# Fitting a minibinder to L-2,4-diaminobutyric acid acetyltransferase

The site on L-2,4-diaminobutyric acid acetyltransferase posed a problem of mixed chemistry. Aromatic rings, methionine and prolines lay beside glutamates and a lysine, so a binder had to cover nonpolar surface without stranding charged groups away from water. The starting design was a helical minibinder of 76 residues.

Target sequence: METKMTGTNGSVDSIVFDKPTVEDGADMWELVKNSTLDLNSSYKYIMMCEFFAETCVVAKENDELVGFVTAFIPPEKQDTVFVWQVGVDTSQRGKGLASRLLNALLERDVCENVLYLEATITPSNEASQALFKKLAQKRETEVTVSECFTEDLFPDDEHEEELTFRIGPFTK

Starting binder sequence: SNYDVEAMVKNMSKEEFQAMIEGMSLEELEVLYAQMVENLYKGFFYGGESEEFYKLMARARMVTKEMKAKREAEQQ

In silico complex, binder last:
Amino acid sequence: METKMTGTNGSVDSIVFDKPTVEDGADMWELVKNSTLDLNSSYKYIMMCEFFAETCVVAKENDELVGFVTAFIPPEKQDTVFVWQVGVDTSQRGKGLASRLLNALLERDVCENVLYLEATITPSNEASQALFKKLAQKRETEVTVSECFTEDLFPDDEHEEELTFRIGPFTK
Amino acid sequence: SNYDVEAMVKNMSKEEFQAMIEGMSLEELEVLYAQMVENLYKGFFYGGESEEFYKLMARARMVTKEMKAKREAEQQ
């Protein structure tokens, strides 16, 4: 997953960041289907756009979805935004769009009191790990990695391990 | 208080649920909704897609509509 083209001061960047509408969920699903991300049912992407729009970001170029971040603030951890997926169209590879999406998320009004960003990432997903480590570096804050020992609850070895990356605290 | 959201989805008809939420105050609905969102989150990340999960989503939509209606009534 990669990002490019800043939306800050350049006039050459036509990418617009916004909250999703429920209609964007199908486009998110299509983007993920054509990517290496784990594809879920379209209903999950629609649910994120419907019930969690305030903590989701879409990036559009010429009204076409080219990237997104889906996230929510857990009710039990209101100082934390949990990122479910960051998707970036292959046309945007090498352009910093994933980092721009995460920054757009953190600038949302609902994230005013958010001190931490979390994501669950497999150990083999080095690109995603690098993305979140870079976020911590740019924000001059810490990365905390936690491991889950759920393997002890599942006797077979087919259960996939997940690492929780926690970025923060952010200073305001 | 703490609502048994799983029981409300599994053991109540749509019509029974609608009648219940119509009788709830806005404050009670806000508490119920927060617990429903927590269950949506858990179903999203730890559960599979199931009939109960889709019913939970439908019931959460009913609650948001009822809360909107009650908020509008209080502003008239």
């Amino acid at each position: 997953m990669e990002t490019k083209m800043t939306g800050t001061n350049g006039s050459v960047d036509s990418i617009v960041f916004d909250k999703p509408t429920v209609e964007d969920g199908a486009d998110m699903w299509e983007l993920v289907k054509n990517s290496t991300l784990d594809l879920n049912s379209s209903y999950k992407y629609i649910m994120m756009c419907e019930f969690f729009a305030e903590t989701c970001v879409v990036a559009k170029e010429n009204d076409e979805l080219v990237g997104f971040v889906t996230a929510f603030i857990p009710p039990e951890k209101q100082d934390t935004v949990f990122v479910w997926q960051v998707g970036v169209d292959t046309s945007q590879r090498g352009k910093g769009l994933a980092s721009r999406l995460l920054n757009a998320l953190l600038e949302r009004d609902v994230c005013e009191n958010v001190l931490y960003l979390e994501a669950t990432i497999t150990p083999s997903n080095e690109a995603s790990q690098a993305l979140f480590k870079k976020l911590a570096q740019k924000r001059e804050t810490e990365v905390t990695v936690s491991e889950c020992f759920t393997e002890d609850l599942f006797p077979d070895d087919e259960h996939e391990e997940e690492l929780t990356f926690r970025i923060g605290p952010f200073t305001k | 208080s703490n609502y048994d959201v799983e029981a409300m989805v599994k053991n109540m008809s749509k019509e029974e649920f609608q009648a219940m939420i119509e009788g709830m105050s806005l404050e009670e609905l806000e508490v119920l909704y927060a617990q429903m969102v927590e269950n949506l989150y858990k179903g999203f990340f730890y559960g599979g897609e199931s009939e109960e999960f889709y019913k939970l989503m439908a019931r959460a939509r009913m609650v948001t509509k009822e809360m909107k209606a009650k908020r509008e009534a209080e502003q008239q």

All structures and binding effects described here were predicted by computation, and none was measured in a laboratory. Each variant was compared with its parent, the best design up to that point. Mutations always refer to the binder.

## Tyr41Trp + Glu49Leu

The starting design had no reliable placement on the target, so no contacts could be assigned to Tyr41 in helix 3 or Glu49 in the following loop. With a larger ring at 41 and a nonpolar residue at 49, the variant ranked lower. Its placement was also uncertain, leaving the result unexplained.

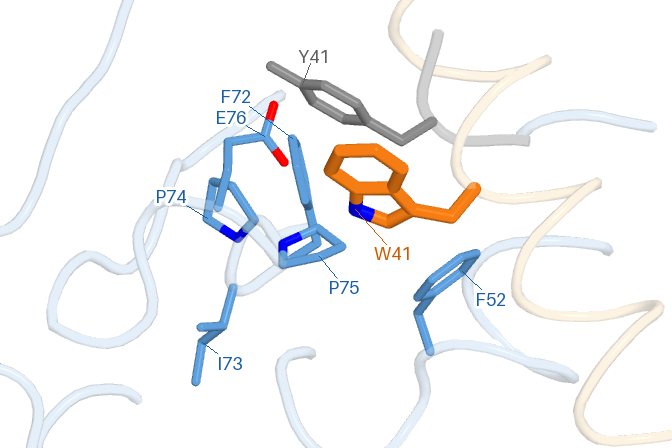
Tyr41Trp is shown with target Phe52, Phe72, Pro74, Pro75 and Glu76, with the old side chain gray, the new one orange and target residues blue. Here and below, any dashes link polar atoms that lie close in one sampled model; some don't hold up in repeat predictions, and the text doesn't count them.

## Phe44Gln + Met57Arg

Polar side chains replaced Phe44 in helix 3 and Met57 in helix 4, neither of which had an established partner. The predicted effect was negative. No dependable binding mode emerged to show why.

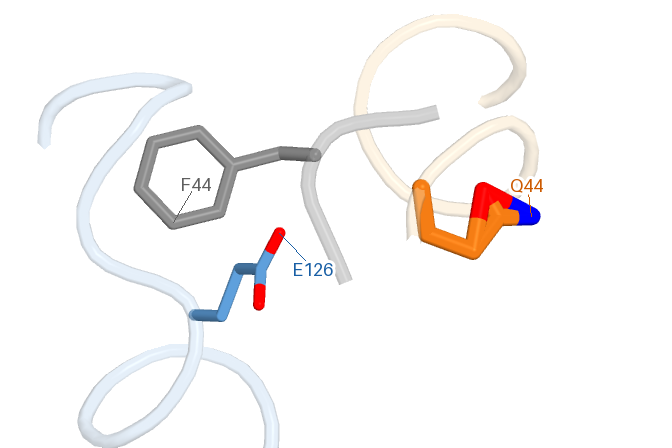
Phe44Gln is shown with target Glu126, with the old binder laid onto the new pose.

## Phe45Tyr + Glu49Tyr

Tyrosines replaced Phe45 in helix 3 and Glu49 in the loop, both without assignable contacts. This variant ranked worse than the starting design, and its position on the target remained too uncertain to interpret.

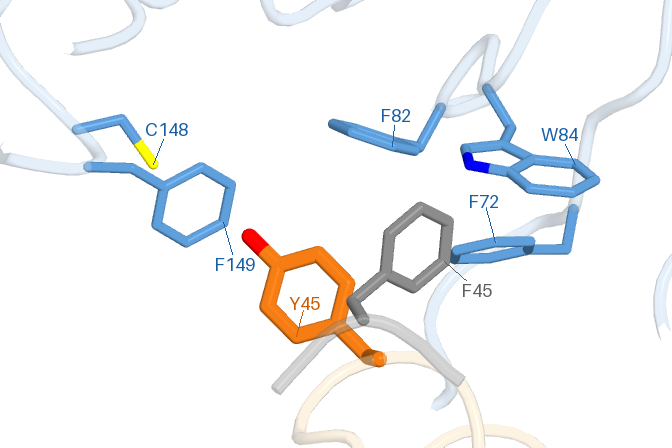
Phe45Tyr is shown with target Phe72, Phe82, Trp84, Cys148 and Phe149.

## Ile21Val + Phe45Met + Met57Phe

This variant shortened Ile21 in helix 2, made position 45 flexible and put a ring at 57, all in a parent with no defined interface. It ranked far higher and became the new parent.

The binder now had a credible pose. Met45 lay against target Phe72 and Phe82, and Phe57 against target Tyr43, Met47 and Phe51, while Val21 made no consistent target contact. Better packing on both nonpolar patches plausibly settled the binder, although no single mutation could be credited.

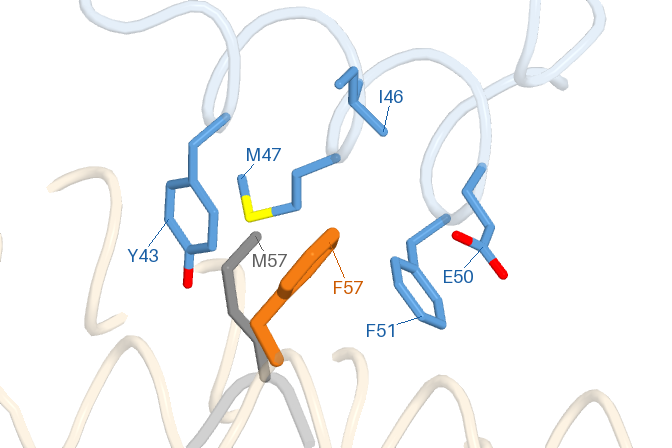
Met57Phe is shown with target Tyr43, Ile46, Met47, Glu50 and Phe51.

## Tyr41Val + Phe57Leu

Smaller aliphatic residues replaced two rings. Tyr41 had touched target Phe52, Phe72, Pro74 and Pro75 and hydrogen-bonded to target Glu76, while Phe57 had covered target Tyr43, Met47 and Phe51. Predicted affinity decreased sharply, and the pose became uncertain. Lost aromatic packing and the missing hydroxyl were likely contributors.

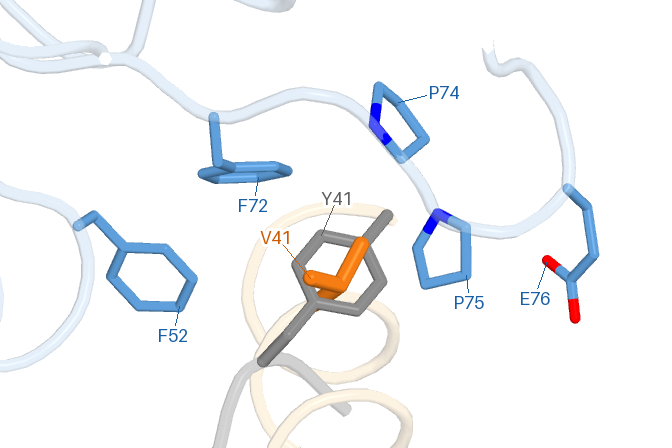
Tyr41Val is shown with target Phe52, Phe72, Pro74, Pro75 and Glu76.

## Phe44Asn

Asparagine replaced binder Phe44, which had nestled among target Lys44, Met47, Met48, Phe72 and Trp84. The predicted effect was strongly negative. This single change left the binder without a reliable placement, suggesting that the ring was an anchor whose largely nonpolar pocket a small amide could not fill.

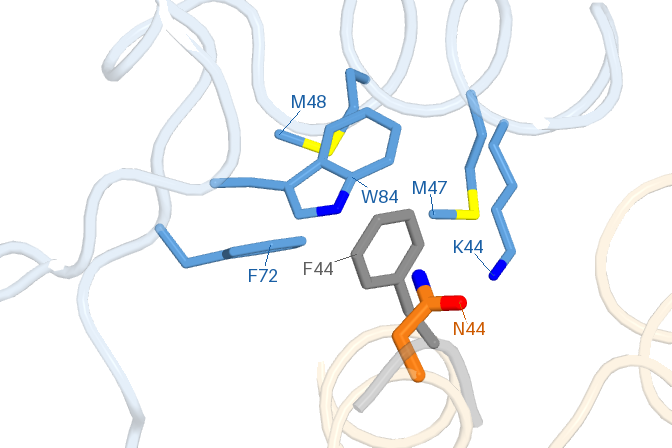
Phe44Asn is shown with target Lys44, Met47, Met48, Phe72 and Trp84, with the variant laid onto the earlier design's pose.

## Met45Tyr

Binder Met45, which bridged target Phe72 and Phe82, became tyrosine. The modelled interface deteriorated. Tyr45 kept only the contact with target Phe82, although binder Phe53 gained one with target Lys44. A flexible thioether probably fitted between the two target rings more easily than a rigid phenol.

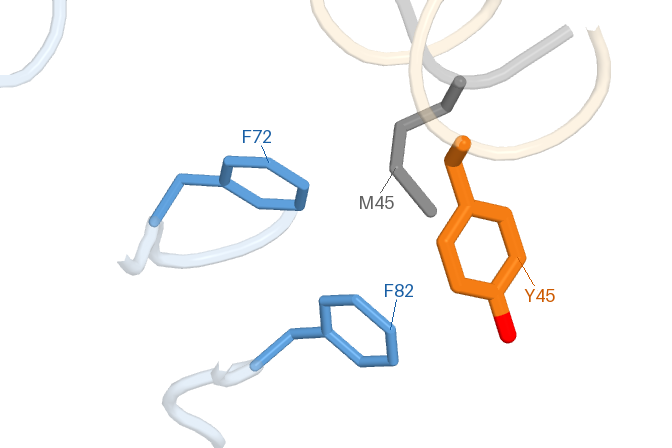
Met45Tyr is shown with target Phe72 and Phe82.

## Leu40Tyr + Phe53Tyr

Leu40 in helix 3 had contacted target Met47, Phe51 and Phe52. Phe53 in helix 4 had touched target Tyr43 and Met47, with a backbone hydrogen bond to the former. With tyrosine at both positions, the variant ranked far lower and had no trustworthy pose. Crowding at 40 or burial of either hydroxyl could have been responsible.

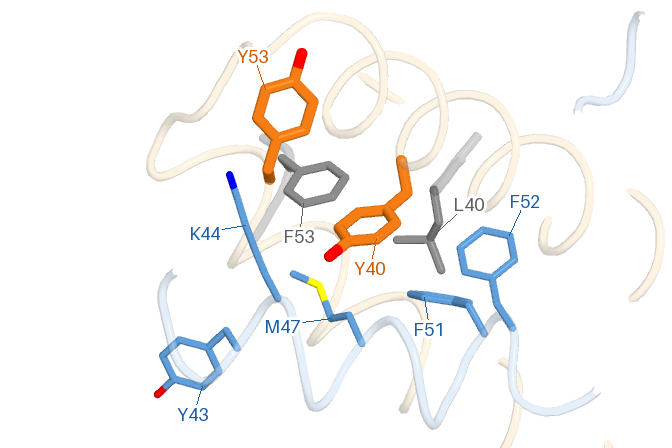
Leu40Tyr + Phe53Tyr is shown with target Tyr43, Lys44, Met47, Phe51 and Phe52.

## Phe44Gln + Phe57Met

These mutations removed the Phe44 ring from the pocket around target Trp84 and the Phe57 ring from target Tyr43, Met47 and Phe51. A large decrease in predicted affinity followed, and the binding mode was no longer defined. This agreed with a need for nonpolar bulk at 44, though the reversion at 57 may also have contributed.

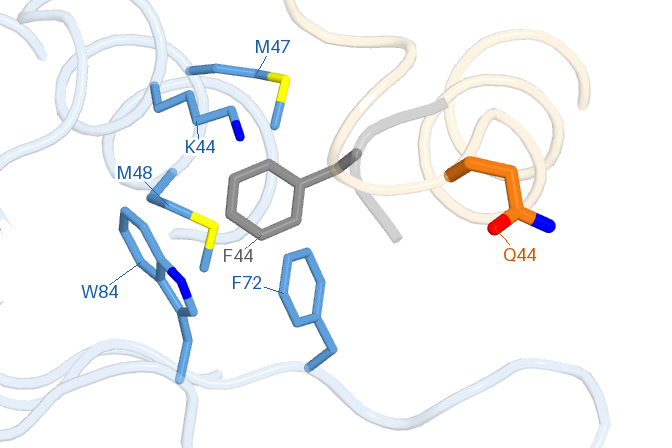
Phe44Gln is shown with target Lys44, Met47, Met48, Phe72 and Trp84, with the variant laid onto the earlier design's pose.

## Arg61Met + Thr64Ser

In helix 4, Arg61 had rested against target Glu50 and Phe51, forming a salt bridge with the glutamate, while Thr64 only grazed the same pair. With methionine and serine in their places, the modelled interface improved, and both mutations were carried forward.

Met61 kept both packing partners, and Ser64 hydrogen-bonded to target Glu50. Exposed salt bridges often contribute little, so nonpolar packing plus a new polar partner may have outweighed the loss. The two contributions were not separated.

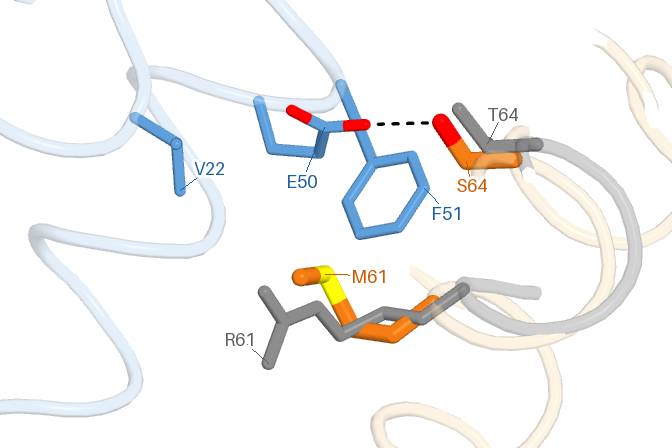
Arg61Met + Thr64Ser is shown with target Val22, Glu50 and Phe51.

## Glu49Gln + Tyr54Leu + Met61Ile

Loop residue Glu49 had hydrogen-bonded to target Ser41 and touched target Lys44. In helix 4, Tyr54 had met target Tyr43, and Met61 target Glu50 and Phe51. The variant changing all three ranked far worse.

Gln49 stayed against target Lys44 but moved its hydrogen bond to target Tyr43, which Leu54 still touched. Ile61 reached only target Phe51. Losing a negative charge near the lysine and shortening the reach at 61 were both possible causes.

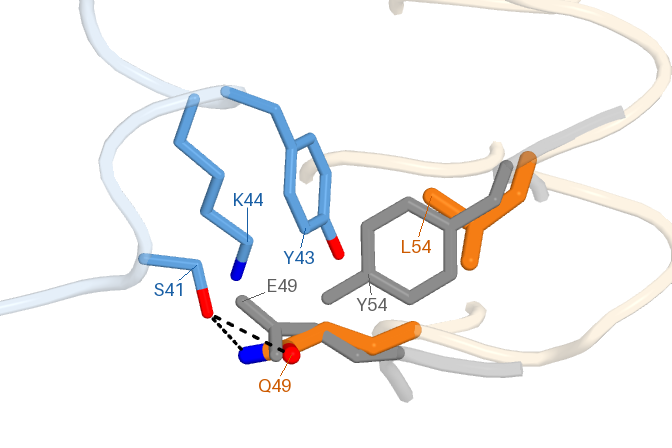
Glu49Gln + Tyr54Leu is shown with target Ser41, Tyr43 and Lys44.

## Met61Asp

Aspartate replaced Met61, which had lain across target Glu50 and Phe51. The modelled interface deteriorated severely. Asp61 lost the aromatic contact and brought its carboxylate close to target Glu50, whose hydrogen bond with binder Ser64 disappeared. Charge repulsion probably compounded the loss of packing.

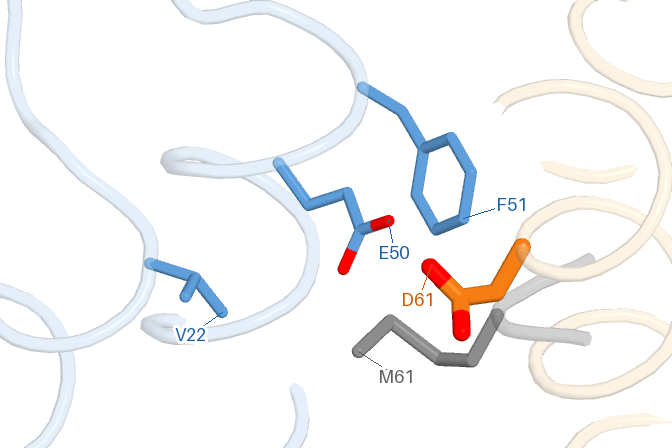
Met61Asp is shown with target Val22, Glu50 and Phe51.

## Leu40Ile + Phe53Met

In this parent, Leu40 touched target Met47 and Phe51, and Phe53 also touched that methionine. Both were exchanged for other nonpolar residues. The predicted effect was strongly negative.

Ile40 contacted target Phe51 and Phe52, while binder Met53 and Glu49 met target Tyr43. Neither mutated residue still reached target Met47, suggesting that side-chain shape mattered as well as hydrophobicity.

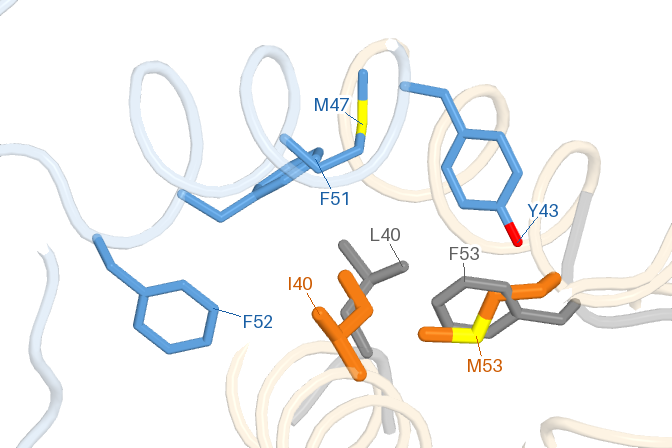
Leu40Ile + Phe53Met is shown with target Tyr43, Met47, Phe51 and Phe52.

## Leu40Phe + Tyr41Pro

Phenylalanine replaced Leu40 beside target Met47 and Phe51. Proline replaced Tyr41, which had engaged target Phe52, Phe72 and the loop from Pro74 to Glu76. Predicted affinity decreased greatly, and no reliable pose remained. Proline removed the phenol and may have distorted helix 3, while the larger residue at 40 may have added crowding.

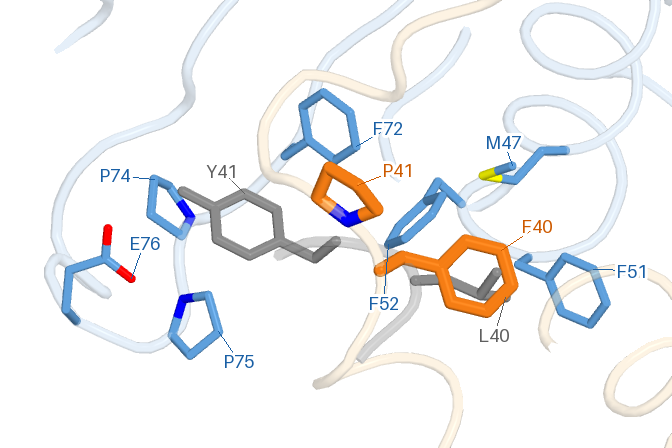
Leu40Phe + Tyr41Pro is shown with target Met47, Phe51, Phe52, Phe72 and Glu76, with the variant laid onto the earlier design's pose.

## Phe44His

Histidine put a smaller, more polar ring where Phe44 had met target Lys44, Met47, Met48, Phe72 and Trp84. The variant ranked far lower and could not be placed with confidence. Aromaticity alone appeared insufficient, and as with asparagine, polarity probably suited this pocket poorly.

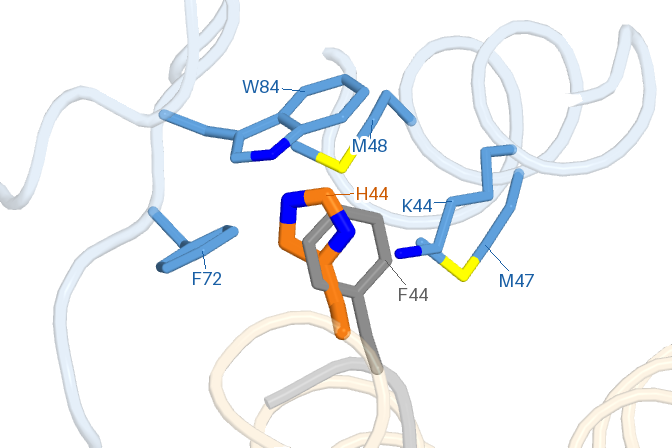
Phe44His is shown with target Lys44, Met47, Met48, Phe72 and Trp84.

## Tyr41Asn

Tyr41, which covered target Phe52, Phe72, Pro74 and Pro75 and hydrogen-bonded to target Glu76, became asparagine. Predicted affinity decreased steeply, and the binder's position became unresolved. Asparagine can donate hydrogen bonds, but it presumably lacked both the reach and the broad face of tyrosine.

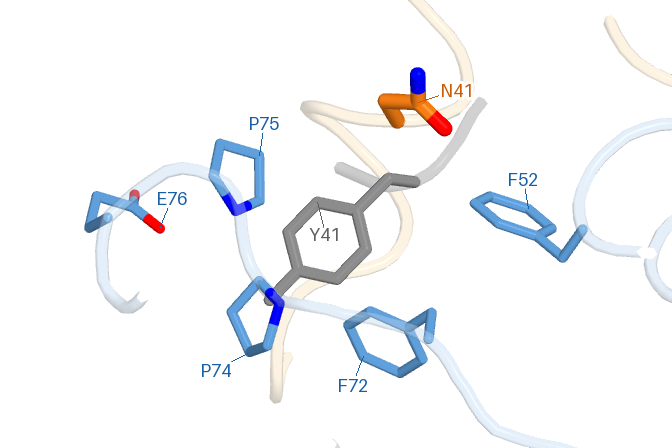
Tyr41Asn is shown with target Phe52, Phe72, Pro74, Pro75 and Glu76.

## Phe44Trp + Tyr46His + Lys68Ala

This variant enlarged Phe44 in its pocket. It also replaced Tyr46 in helix 3, hydrogen-bonded to target Glu76, and Lys68 in helix 4, salt-bridged to target Glu50. It ranked lower than the parent.

Trp44 kept the same pocket partners, but His46 and Ala68 made no persistent target contacts. Binder Gly47 gained a backbone hydrogen bond to target Lys44, and binder Met45 lost target Phe82. The pocket seemed to accommodate tryptophan, so the cost may have come from the lost polar contacts or shifted packing nearby.

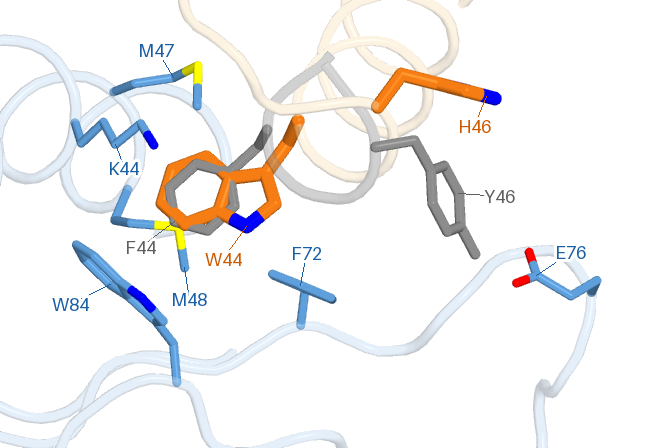
Phe44Trp + Tyr46His is shown with target Lys44, Met47, Met48, Phe72, Glu76 and Trp84.

## Tyr33Arg

Arginine replaced Tyr33 in helix 3, which had leaned on target Phe51. Predicted affinity increased, and the mutation was kept.

Arg33 preserved that contact and added a hydrogen bond to the backbone of target Glu50. Binder Leu40 regained target Phe52, while binder Phe44 lost target Met48. The long side chain probably helped by combining packing with a polar tip that could reach the backbone.

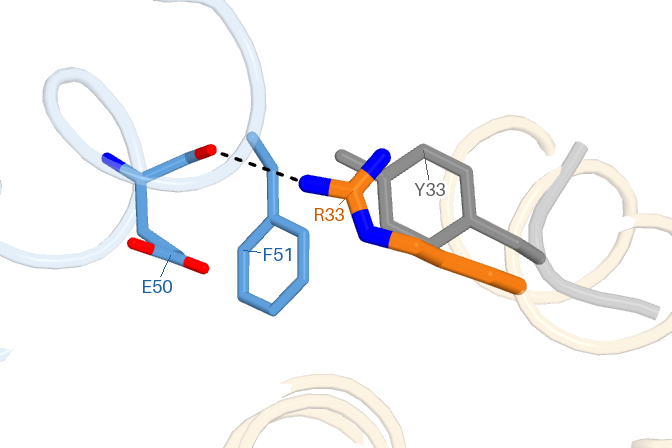
Tyr33Arg is shown with target Glu50 and Phe51.

## Ile21Val + Tyr33Arg + Phe45Met + Met57Phe + Arg61Met + Thr64Ser

The best design overall carried these six mutations. It ranked far higher than the start and had a confidently predicted interface.

Final binder sequence: SNYDVEAMVKNMSKEEFQAMVEGMSLEELEVLRAQMVENLYKGFMYGGESEEFYKLFARAMMVSKEMKAKREAEQQ

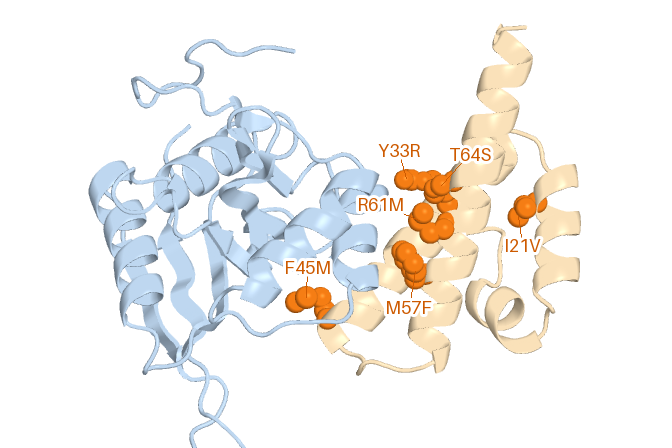
The whole final complex is shown with the target pale blue, the binder pale orange and side chains that differ from the start as orange spheres.

The predictions favored a nonpolar face formed by binder helices 3 and 4. Single mutations most clearly supported a hydrophobic ring at 44, against target Met47, Phe72 and Trp84, and tyrosine at 41, covering the target prolines and reaching Glu76. Flexible methionine was preferred to tyrosine at 45. Binder Leu40, Phe53 and Phe57 together covered target Tyr43, Met47 and Phe51, although these positions were changed only in combination with others.

Around this core, the predictions favored polar partners for the target's charged residues. Target Glu50 took hydrogen bonds from binder Arg33 and Ser64, with binder Met61 packed alongside. Binder Tyr46 bonded to target Glu76, and binder Glu49 to target Ser41 and, through a salt bridge, Lys44.

The predictions disfavored small or polar replacements at binder position 44, loss of the ring at 41 and negative charge at 61. Less directly, they also argued against reshaping 40 and 53, removing the ring at 57, or stripping polar contacts from the rim without replacing them.